The target was an aldolase from Alphaproteobacteria.

Target sequence: MPNKKLSTTHEVNHALMTELEFKAVARRNKLLGYWLGDMMGLDEAAAEDYAIQVVYSDLEEPGDEDVIRKVMADIGENNLDVSEENIRQELDHLIRVARGQIEDESQ

Starting nanobody, numbered sequentially rather than by an antibody scheme: QVQLQESGGGLVQAGGSLRLSCAASGHTSRLLVMGWFRQAPGKEREFVGAIEKYDGYTSYADSVKDRFTISRDNAKNTVYLEMNNLKPEDTAVYYCAAITRFSDLVSDPNVYDYWGQGTQVTVSS

The predicted pose of the binder on its target:
């Protein structure tokens, strides 16, 4: 589809919703990192560093497989009782939390 | 097991201020969200506000958001409710609550796993 510059109200609103969803995915990944870092027993500073690592792990490929791969490796290294299915379910939950927070912040 | 203990309630004149504290003890590392609710006589328990552990994201009921501030000291496992410009309709027992999971339903008391005993706030006209 030829790309016209974003010059209409509809095209600007669509671009904003895409930006908000990008922010929501980043927020979801940060929340996932906090949740797992807390399980690992990390102190507050270390848990924040870990959450940032989780956010950045998702930046190279479309979809969630990079973040899932990273956290499953970390789960194994830390002997946590968390399955890949648990992570996928948590991502589905946390994206709803993140979307709500990003929507609230955009107003 | 987690125990929550509120303090700081009392009698205050309308227009005044009060600061409530909620100290958490026990297995507190997993308390990812802490919230405040209140209940006036004959009314249902009402959401006041909530705060997340790490980023400090806050939510407030519309009735209080310009007057109340929630803060959190993670080192002390303590959450605070600063109440300013108090009105007689703020009179209630104030409850601290906590959950071990982030939630998009923080205003729903049914999602909270742990509750304090409550502290009375009375605002006289």
């Amino acid at each position: 589809m030829p790309n016209k510059k974003l010059s209409t109200t509809h095209e600007v609103n669509h671009a904003l919703m895409t930006e908000l969803e990008f922010k929501a995915v980043a927020r979801r990944n940060k929340l996932l990192g906090y949740w797992l870092g807390d399980m690992m027993g990390l102190d507050e500073a270390a848990a924040e560093d870990y959450a940032i690592q989780v956010v950045y792990s998702d930046l190279e490929e479309p979809g969630d497989e990079d973040v899932i791969r990273k956290v499953m490796a970390d789960i194994g290294e830390n002997n946590l009782d968390v399955s890949e299915e648990n992570i996928r379910q948590e991502l589905d939950h946390l994206i709803r939390v993140a979307r709500g927070q990003i929507e609230d912040e955009s107003q | 097991q987690v125990q929550l203990q509120e303090s700081g309630g009392g009698l205050v004149q309308a227009g005044g201020s009060l600061r409530l504290s909620c100290a958490a003890s026990g297995h507190t590392s997993r308390l990812l969200v802490m919230g405040w609710f209140r209940q006036a006589p004959g009314k249902e328990r009402e959401f006041v506000g909530a705060i997340e552990k790490y980023d400090g994201y806050t939510s407030y009921a519309d009735s209080v958001k310009d007057r109340f501030t929630i803060s959190r000291d993670n080192a002390k496992n303590t959450v605070y409710l600063e109440m300013n410009n108090l009105k007689p309709e703020d009179t209630a027992v104030y409850y601290c609550a906590a959950i071990t999971r982030f939630s998009d339903l923080v205003s729903d008391p049914n999602v909270y796993d742990y509750w304090g005993q409550g502290t009375q706030v009375t605002v006289s006209s």

All structures and outcomes described here were computational predictions, and none was checked by experiment.

The first trial made the replacement Arg101→His in the binder's CDR3, and the variant was predicted to bind far more weakly than the starting design. Arg101 had formed a salt bridge with target Glu90 and rested against target His93. With histidine there, the nanobody could not be placed reliably. A shorter, mostly neutral side chain would struggle to keep that salt bridge, which may have contributed. The starting design remained the current lead.

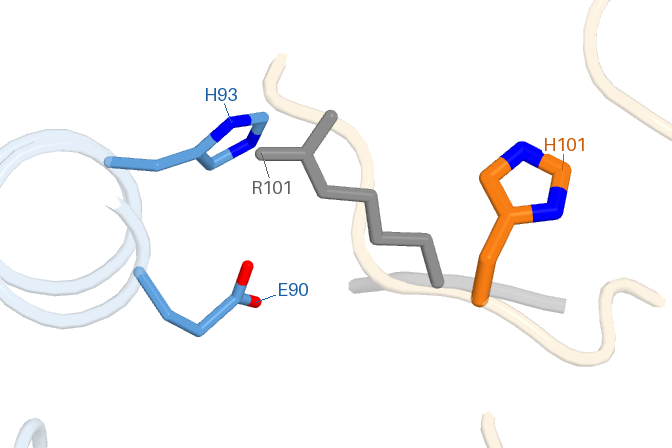
Arg101→His near target Glu90 and His93, with the old side chain in gray, the new one in orange and target residues in blue. The close-ups each come from a single predicted structure, whose polar contacts are dashed; only those that persist from model to model count as bonds in the text.

Next came Tyr54→Met and Asp55→Trp in CDR2, which together weakened predicted binding greatly. Tyr54 had lain against target Tyr34, Glu44 and Ala47 and hydrogen-bonded to Asp38, while binder Asp55 had made a salt bridge to target Lys30 and a hydrogen bond to Tyr34. The variant had no dependable binding mode. Losing the hydroxyl and the carboxylate probably undid this polar network, although the two effects could not be separated.

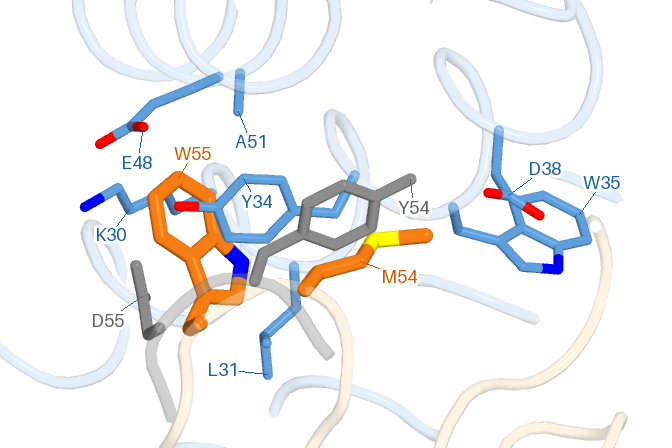
Tyr54→Met and Asp55→Trp, laid onto the earlier design's pose, near target Lys30, Tyr34, Asp38 and Glu48.

With Ser103→Leu and Val106→Pro in CDR3, the nanobody was predicted to bind more tightly. The contacts did not explain why. Ser103 had only grazed target His93 and Val97, leucine grazed just Val97, and neither residue at 106 engaged the target consistently. Binder Arg30 even lost its salt bridge to target Asp38. Proline restricts the backbone and may have steadied the loop, but neither replacement was tested alone. Both were carried forward.

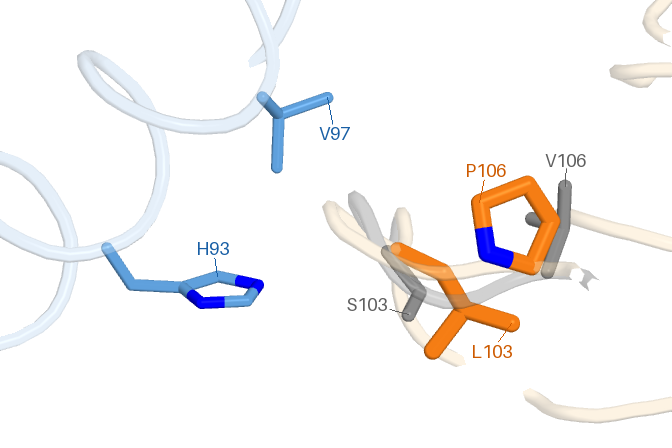
Ser103→Leu and Val106→Pro, with target His93 and Val97.

On that background, Arg101→Asn gave much weaker predicted binding than the current lead. No trustworthy pose emerged to show what had become of arginine's contacts with target Glu90 and His93. Asparagine lacks both the charge and the reach of arginine, and in this version of the loop it apparently could not compensate.

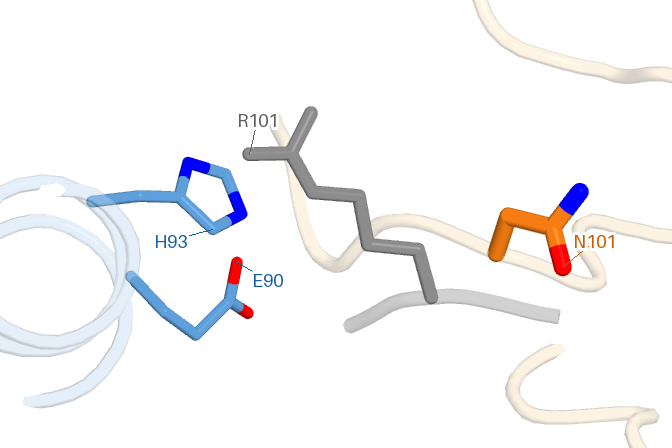
Arg101→Asn, laid onto the earlier design's pose, beside target Glu90 and His93.

The fifth trial, Leu105→Arg in CDR3, tightened predicted binding and became the current lead. Neither side chain made a lasting contact with the target, so the interface offered no direct explanation. Trading a hydrophobic residue for a charged one may have suited the loop's surroundings, or complemented the target's overall negative charge from a distance.

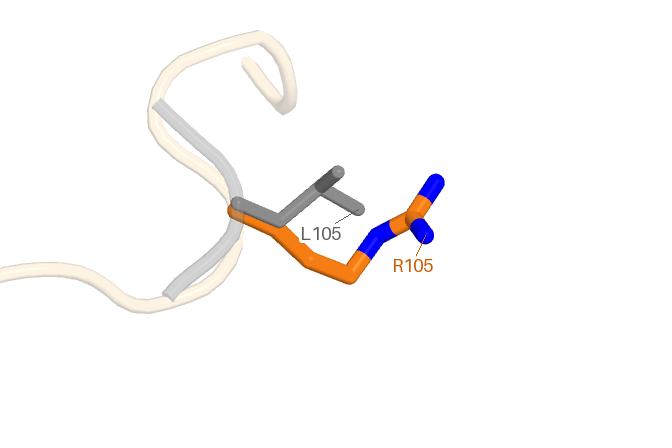
Leu105→Arg, with no target residue close enough to be drawn.

A variant carrying Asp104→Tyr in the binder's CDR3 was expected to bind far more weakly. The aspartate had sat against target Arg96 and Val97, and in the current lead it also formed a salt bridge with Arg96. Tyrosine removed the charge and added a large ring. Either could have disturbed the site, but the modelled complex was too uncertain to say.

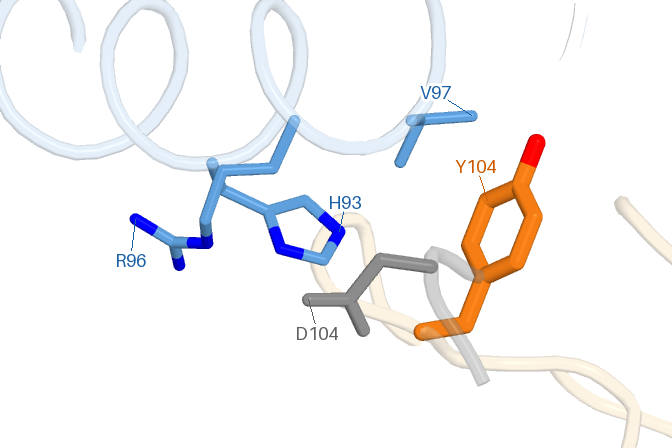
Binder Asp104→Tyr, laid onto the earlier design's pose, near target His93, Arg96 and Val97.

Combining Phe102→Met with Asp104→Ser in CDR3 also caused a large drop in predicted binding. Phe102 had nestled among target Leu31, Tyr34 and Leu94, with a backbone hydrogen bond to His93. Flexible methionine would probably fill that hydrophobic site less well than a flat ring, and serine could not form the salt bridge to target Arg96. No convincing pose was found, and the loss could not be assigned to either replacement alone.

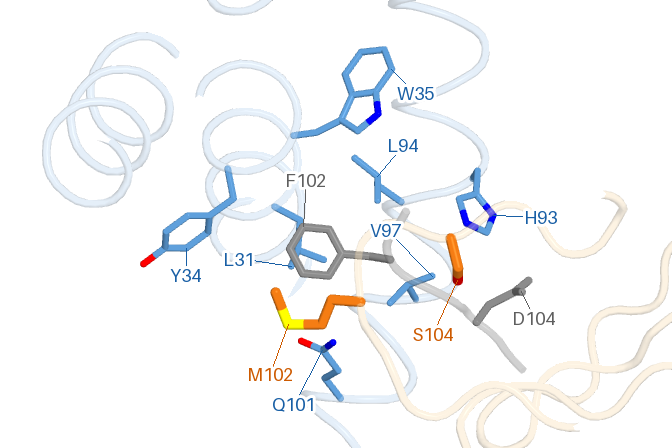
Phe102→Met and Asp104→Ser, with target residues including Leu31, Tyr34, His93, Leu94 and Val97.

The eighth trial paired Ile99→Ser with Arg101→Asn, both in CDR3, and the result was predicted to bind more tightly. Asn101 hydrogen-bonded to target Glu90 in place of the old salt bridge, and binder Tyr54 gained packing against target Glu48. Position 99 had no persistent target contact before or after.

The same asparagine had fared very badly in the fourth trial, so its effect depended on context. A smaller residue at 99 may have let the loop settle with Asn101 within reach of the glutamate, though Arg105 had also arrived in the meantime and could have helped. Both new replacements joined the current lead.

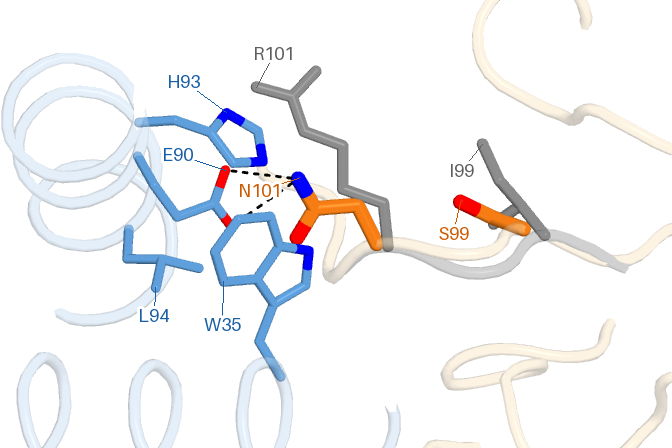
Ile99→Ser and Arg101→Asn, with target Trp35, Glu90, His93 and Leu94.

Predicted binding was far weaker after Tyr57→Pro in CDR2 and Phe102→Leu in CDR3. Tyr57 had leaned on target Gln101 and hydrogen-bonded to the target's Asp104, while the Phe102 ring by now reached target Val97 as well as its earlier partners. The variant could not be positioned with confidence. Proline may have distorted CDR2 besides removing the tyrosine's contacts, and leucine presumably covered less of the hydrophobic site.

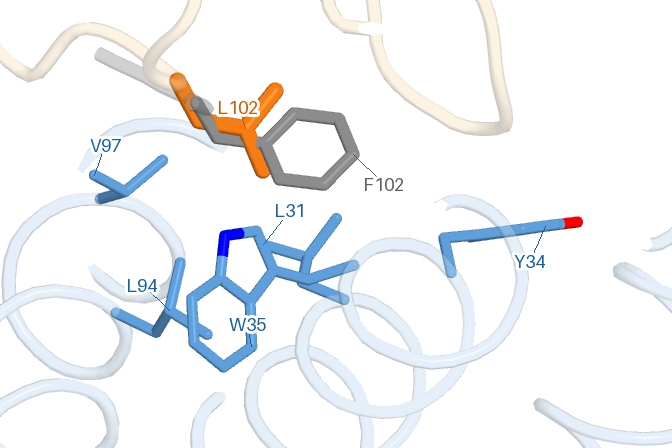
Phe102→Leu among target Leu31, Tyr34, Trp35, Leu94 and Val97.

Tyr57→Phe together with Asn101→Ile was predicted to bind more weakly. Phe57 still lay against target Gln101 and also packed against the target's Asp104 and Glu105, but it had no hydroxyl for the hydrogen bond. Ile101 gave up the bond to target Glu90 and merely brushed Trp35 and His93, and binder Tyr54 lost contact with target Glu48. Each replacement removed a hydrogen bond to a carboxylate, which plausibly outweighed the added packing.

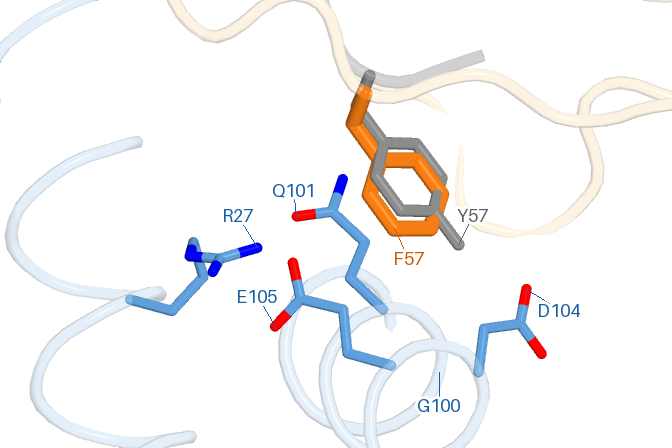
Tyr57→Phe near target Arg27, Gln101, Asp104 and Glu105.

The eleventh trial introduced Phe102→His and Asp104→Leu into CDR3, and modelled binding weakened. Histidine stayed against target Leu31, Tyr34 and Leu94 and added a hydrogen bond to the Leu31 backbone, but no longer packed against Val97. Leu104 kept the packing with target Arg96 and Val97 without the salt bridge. Although binder Arg30, Leu32 and Tyr57 gained contacts, Glu52 lost its hydrogen bond to target Gln101 and Asp55 its salt bridge to target Lys30. The cost may have come from those lost polar links, from burying a more polar ring, or from both.

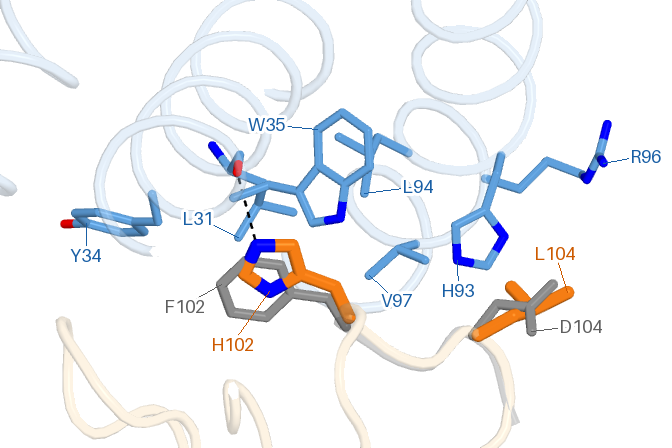
Phe102→His and Asp104→Leu, with target residues including Leu31, Tyr34, Leu94, Arg96 and Val97.

Phe102→Val, made alone, was predicted to bind far more weakly. Valine preserved the backbone hydrogen bond to target His93 and touched Leu31 and Val97, but fell short of Tyr34 and Leu94. Binder Tyr54 also came away from target Glu48. This trial isolated position 102, and it suggested that hydrophobic character was insufficient unless the side chain was large enough to span the site.

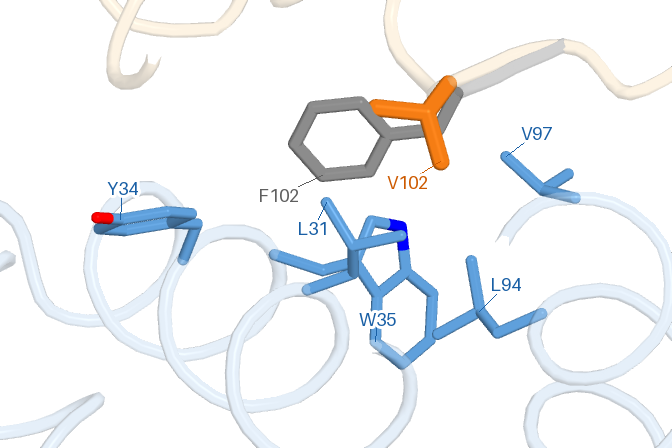
Phe102→Val among target Leu31, Tyr34, Trp35, Leu94 and Val97.

The CDR3 pair Asn101→Ser and Leu103→Ile lowered predicted affinity. Serine, shorter than asparagine, lost the hydrogen bond to target Glu90 and found no other stable partner. At 103, leucine had only skimmed target His93 and Val97, and isoleucine skimmed Val97. The missing hydrogen bond seemed the likelier cause, although a β-branched residue at 103 could also have altered the loop.

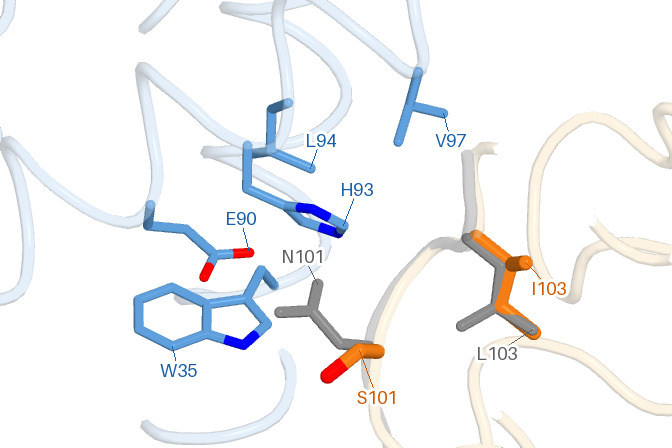
Asn101→Ser and Leu103→Ile near target Trp35, Glu90, His93, Leu94 and Val97.

In CDR1, Leu32→Val produced a nanobody expected to bind more weakly. Leucine had rested on target Trp35, whereas valine, one carbon shorter, made only a glancing contact with Asp38. Binder Lys53 picked up packing against target Glu44, but this apparently did not make up for the hydrophobic contact with the tryptophan.

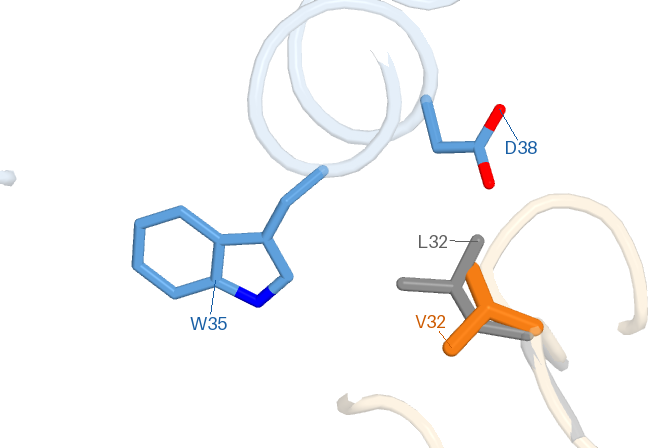
Leu32→Val beside target Trp35 and Asp38.

The fifteenth trial combined Arg30→Ser in CDR1 with Phe102→His in CDR3, and predicted binding fell sharply. Arg30 had packed against target Asp38, which serine hardly reached. His102 kept all of phenylalanine's partners and again bonded to the backbone of target Leu31. Elsewhere, binder Leu32 and Tyr57 gained packing, but Tyr54 lost target Glu48, and Asp55 lost both its salt bridge to target Lys30 and its hydrogen bond to Tyr34. Both His102 variants thus lost the Lys30 salt bridge, hinting that histidine shifted how CDR2 sat, though it was never tested alone.

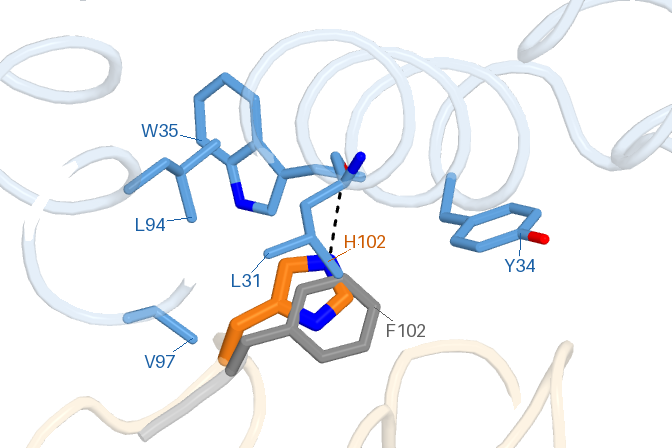
Phe102→His among target Leu31, Tyr34, Trp35, Leu94 and Val97.

With Ser29→Val in CDR1 and Phe102→Ile in CDR3, the design was predicted to bind much more weakly, and its placement on the target was unresolved. Ser29 had made only marginal contact with target Asp38, while Phe102 had filled the hydrophobic site. Given the result with valine at 102, the similarly branched isoleucine was the stronger suspect, but a contribution from position 29 could not be excluded.

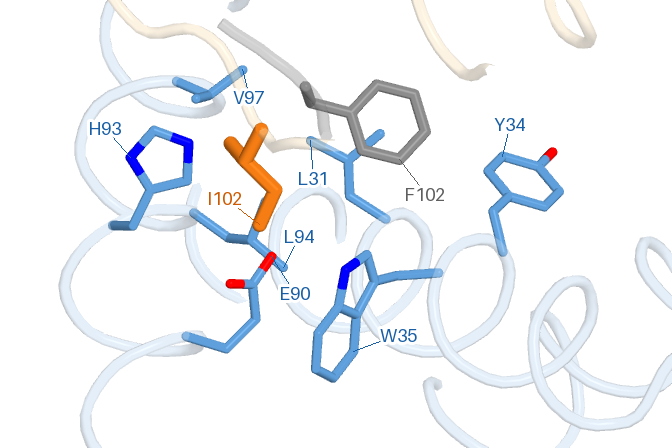
Phe102→Ile, laid onto the earlier design's pose, with target residues including Leu31, Tyr34, His93, Leu94 and Val97.

Tyr57→Trp in CDR2 left predicted binding essentially unchanged. Tryptophan gave up the hydrogen bond to the target's Asp104 but spread across target Gln101, Asp104 and Glu105, and binder Glu52 and Asp55 both gained salt bridges to target Arg27. Those gains seemed to balance the loss. The current lead kept its tyrosine.

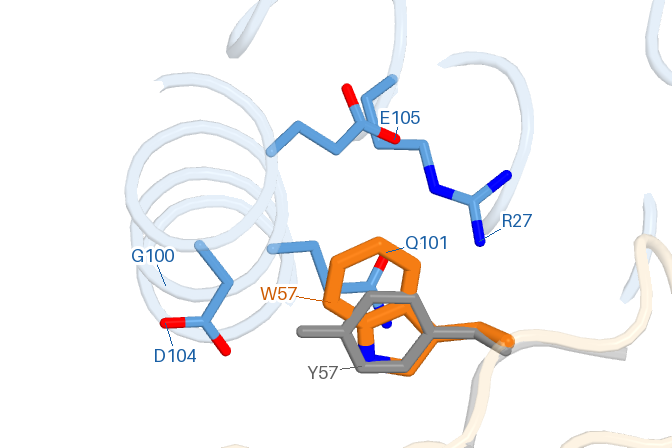
Tyr57→Trp near target Arg27, Gln101, Asp104 and Glu105.

After Tyr54→Glu in CDR2, the nanobody was predicted to bind far more weakly. Tyrosine had covered target Tyr34, Asp38, Glu44, Ala47 and Glu48, with a hydrogen bond to Asp38. Glutamate retained only the packing against Tyr34 and brought its negative charge close to Glu44. Lost surface and repulsion within this acidic patch probably acted together.

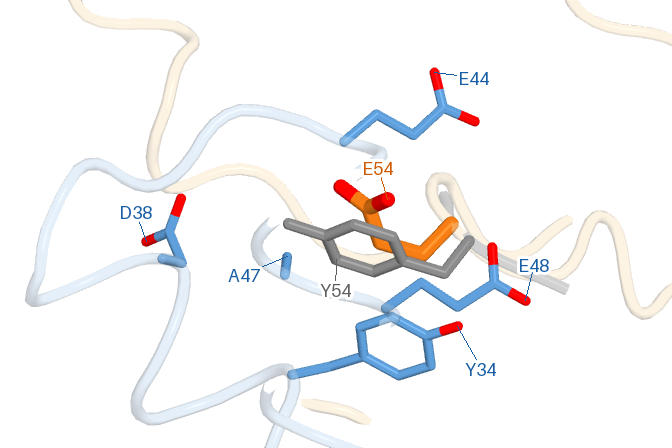
Tyr54→Glu with target Tyr34, Asp38, Glu44, Ala47 and Glu48.

The best design was therefore the one from the eighth trial, carrying Ile99→Ser, Arg101→Asn, Ser103→Leu, Leu105→Arg and Val106→Pro, all in CDR3. It was predicted to bind far more tightly than the starting nanobody, and its interface was modelled with confidence.

Final sequence: QVQLQESGGGLVQAGGSLRLSCAASGHTSRLLVMGWFRQAPGKEREFVGAIEKYDGYTSYADSVKDRFTISRDNAKNTVYLEMNNLKPEDTAVYYCAASTNFLDRPSDPNVYDYWGQGTQVTVSS

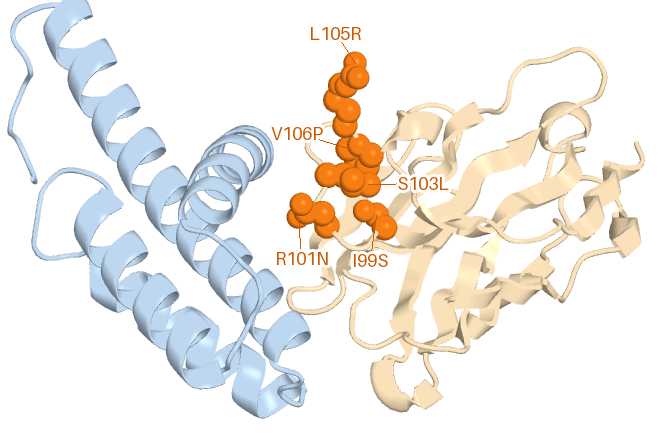
The whole final complex, with the target in pale blue, the binder in pale orange and the side chains that differ from the start as orange spheres.

Against this helical surface, the predictions favored a binder anchored by two aromatic residues: Phe102 in the hydrophobic site formed by target Leu31, Tyr34, Leu94 and Val97, and Tyr54 on the acidic patch around target Asp38, Glu44 and Glu48. Around them, they favored leucine at 32 to reach target Trp35, aspartate at 104 to pair with target Arg96, and tyrosine or tryptophan at 57 against target Gln101. Position 101 did best with a side chain able to bond to target Glu90, which meant arginine in the original loop and asparagine once Ser99 and Arg105 were present. The best design also kept the salt bridges from binder Lys53 to target Asp38 and from binder Asp55 to target Lys30.

The predictions argued against an acid at 54, a shorter side chain at 32 and, mostly on the evidence of paired replacements, aliphatic residues or histidine at 102 and loss of the charge at binder position 104. Every gain involved CDR3 positions with little or no target contact, so the favored approach was to preserve the anchors and vary the loop residues around them.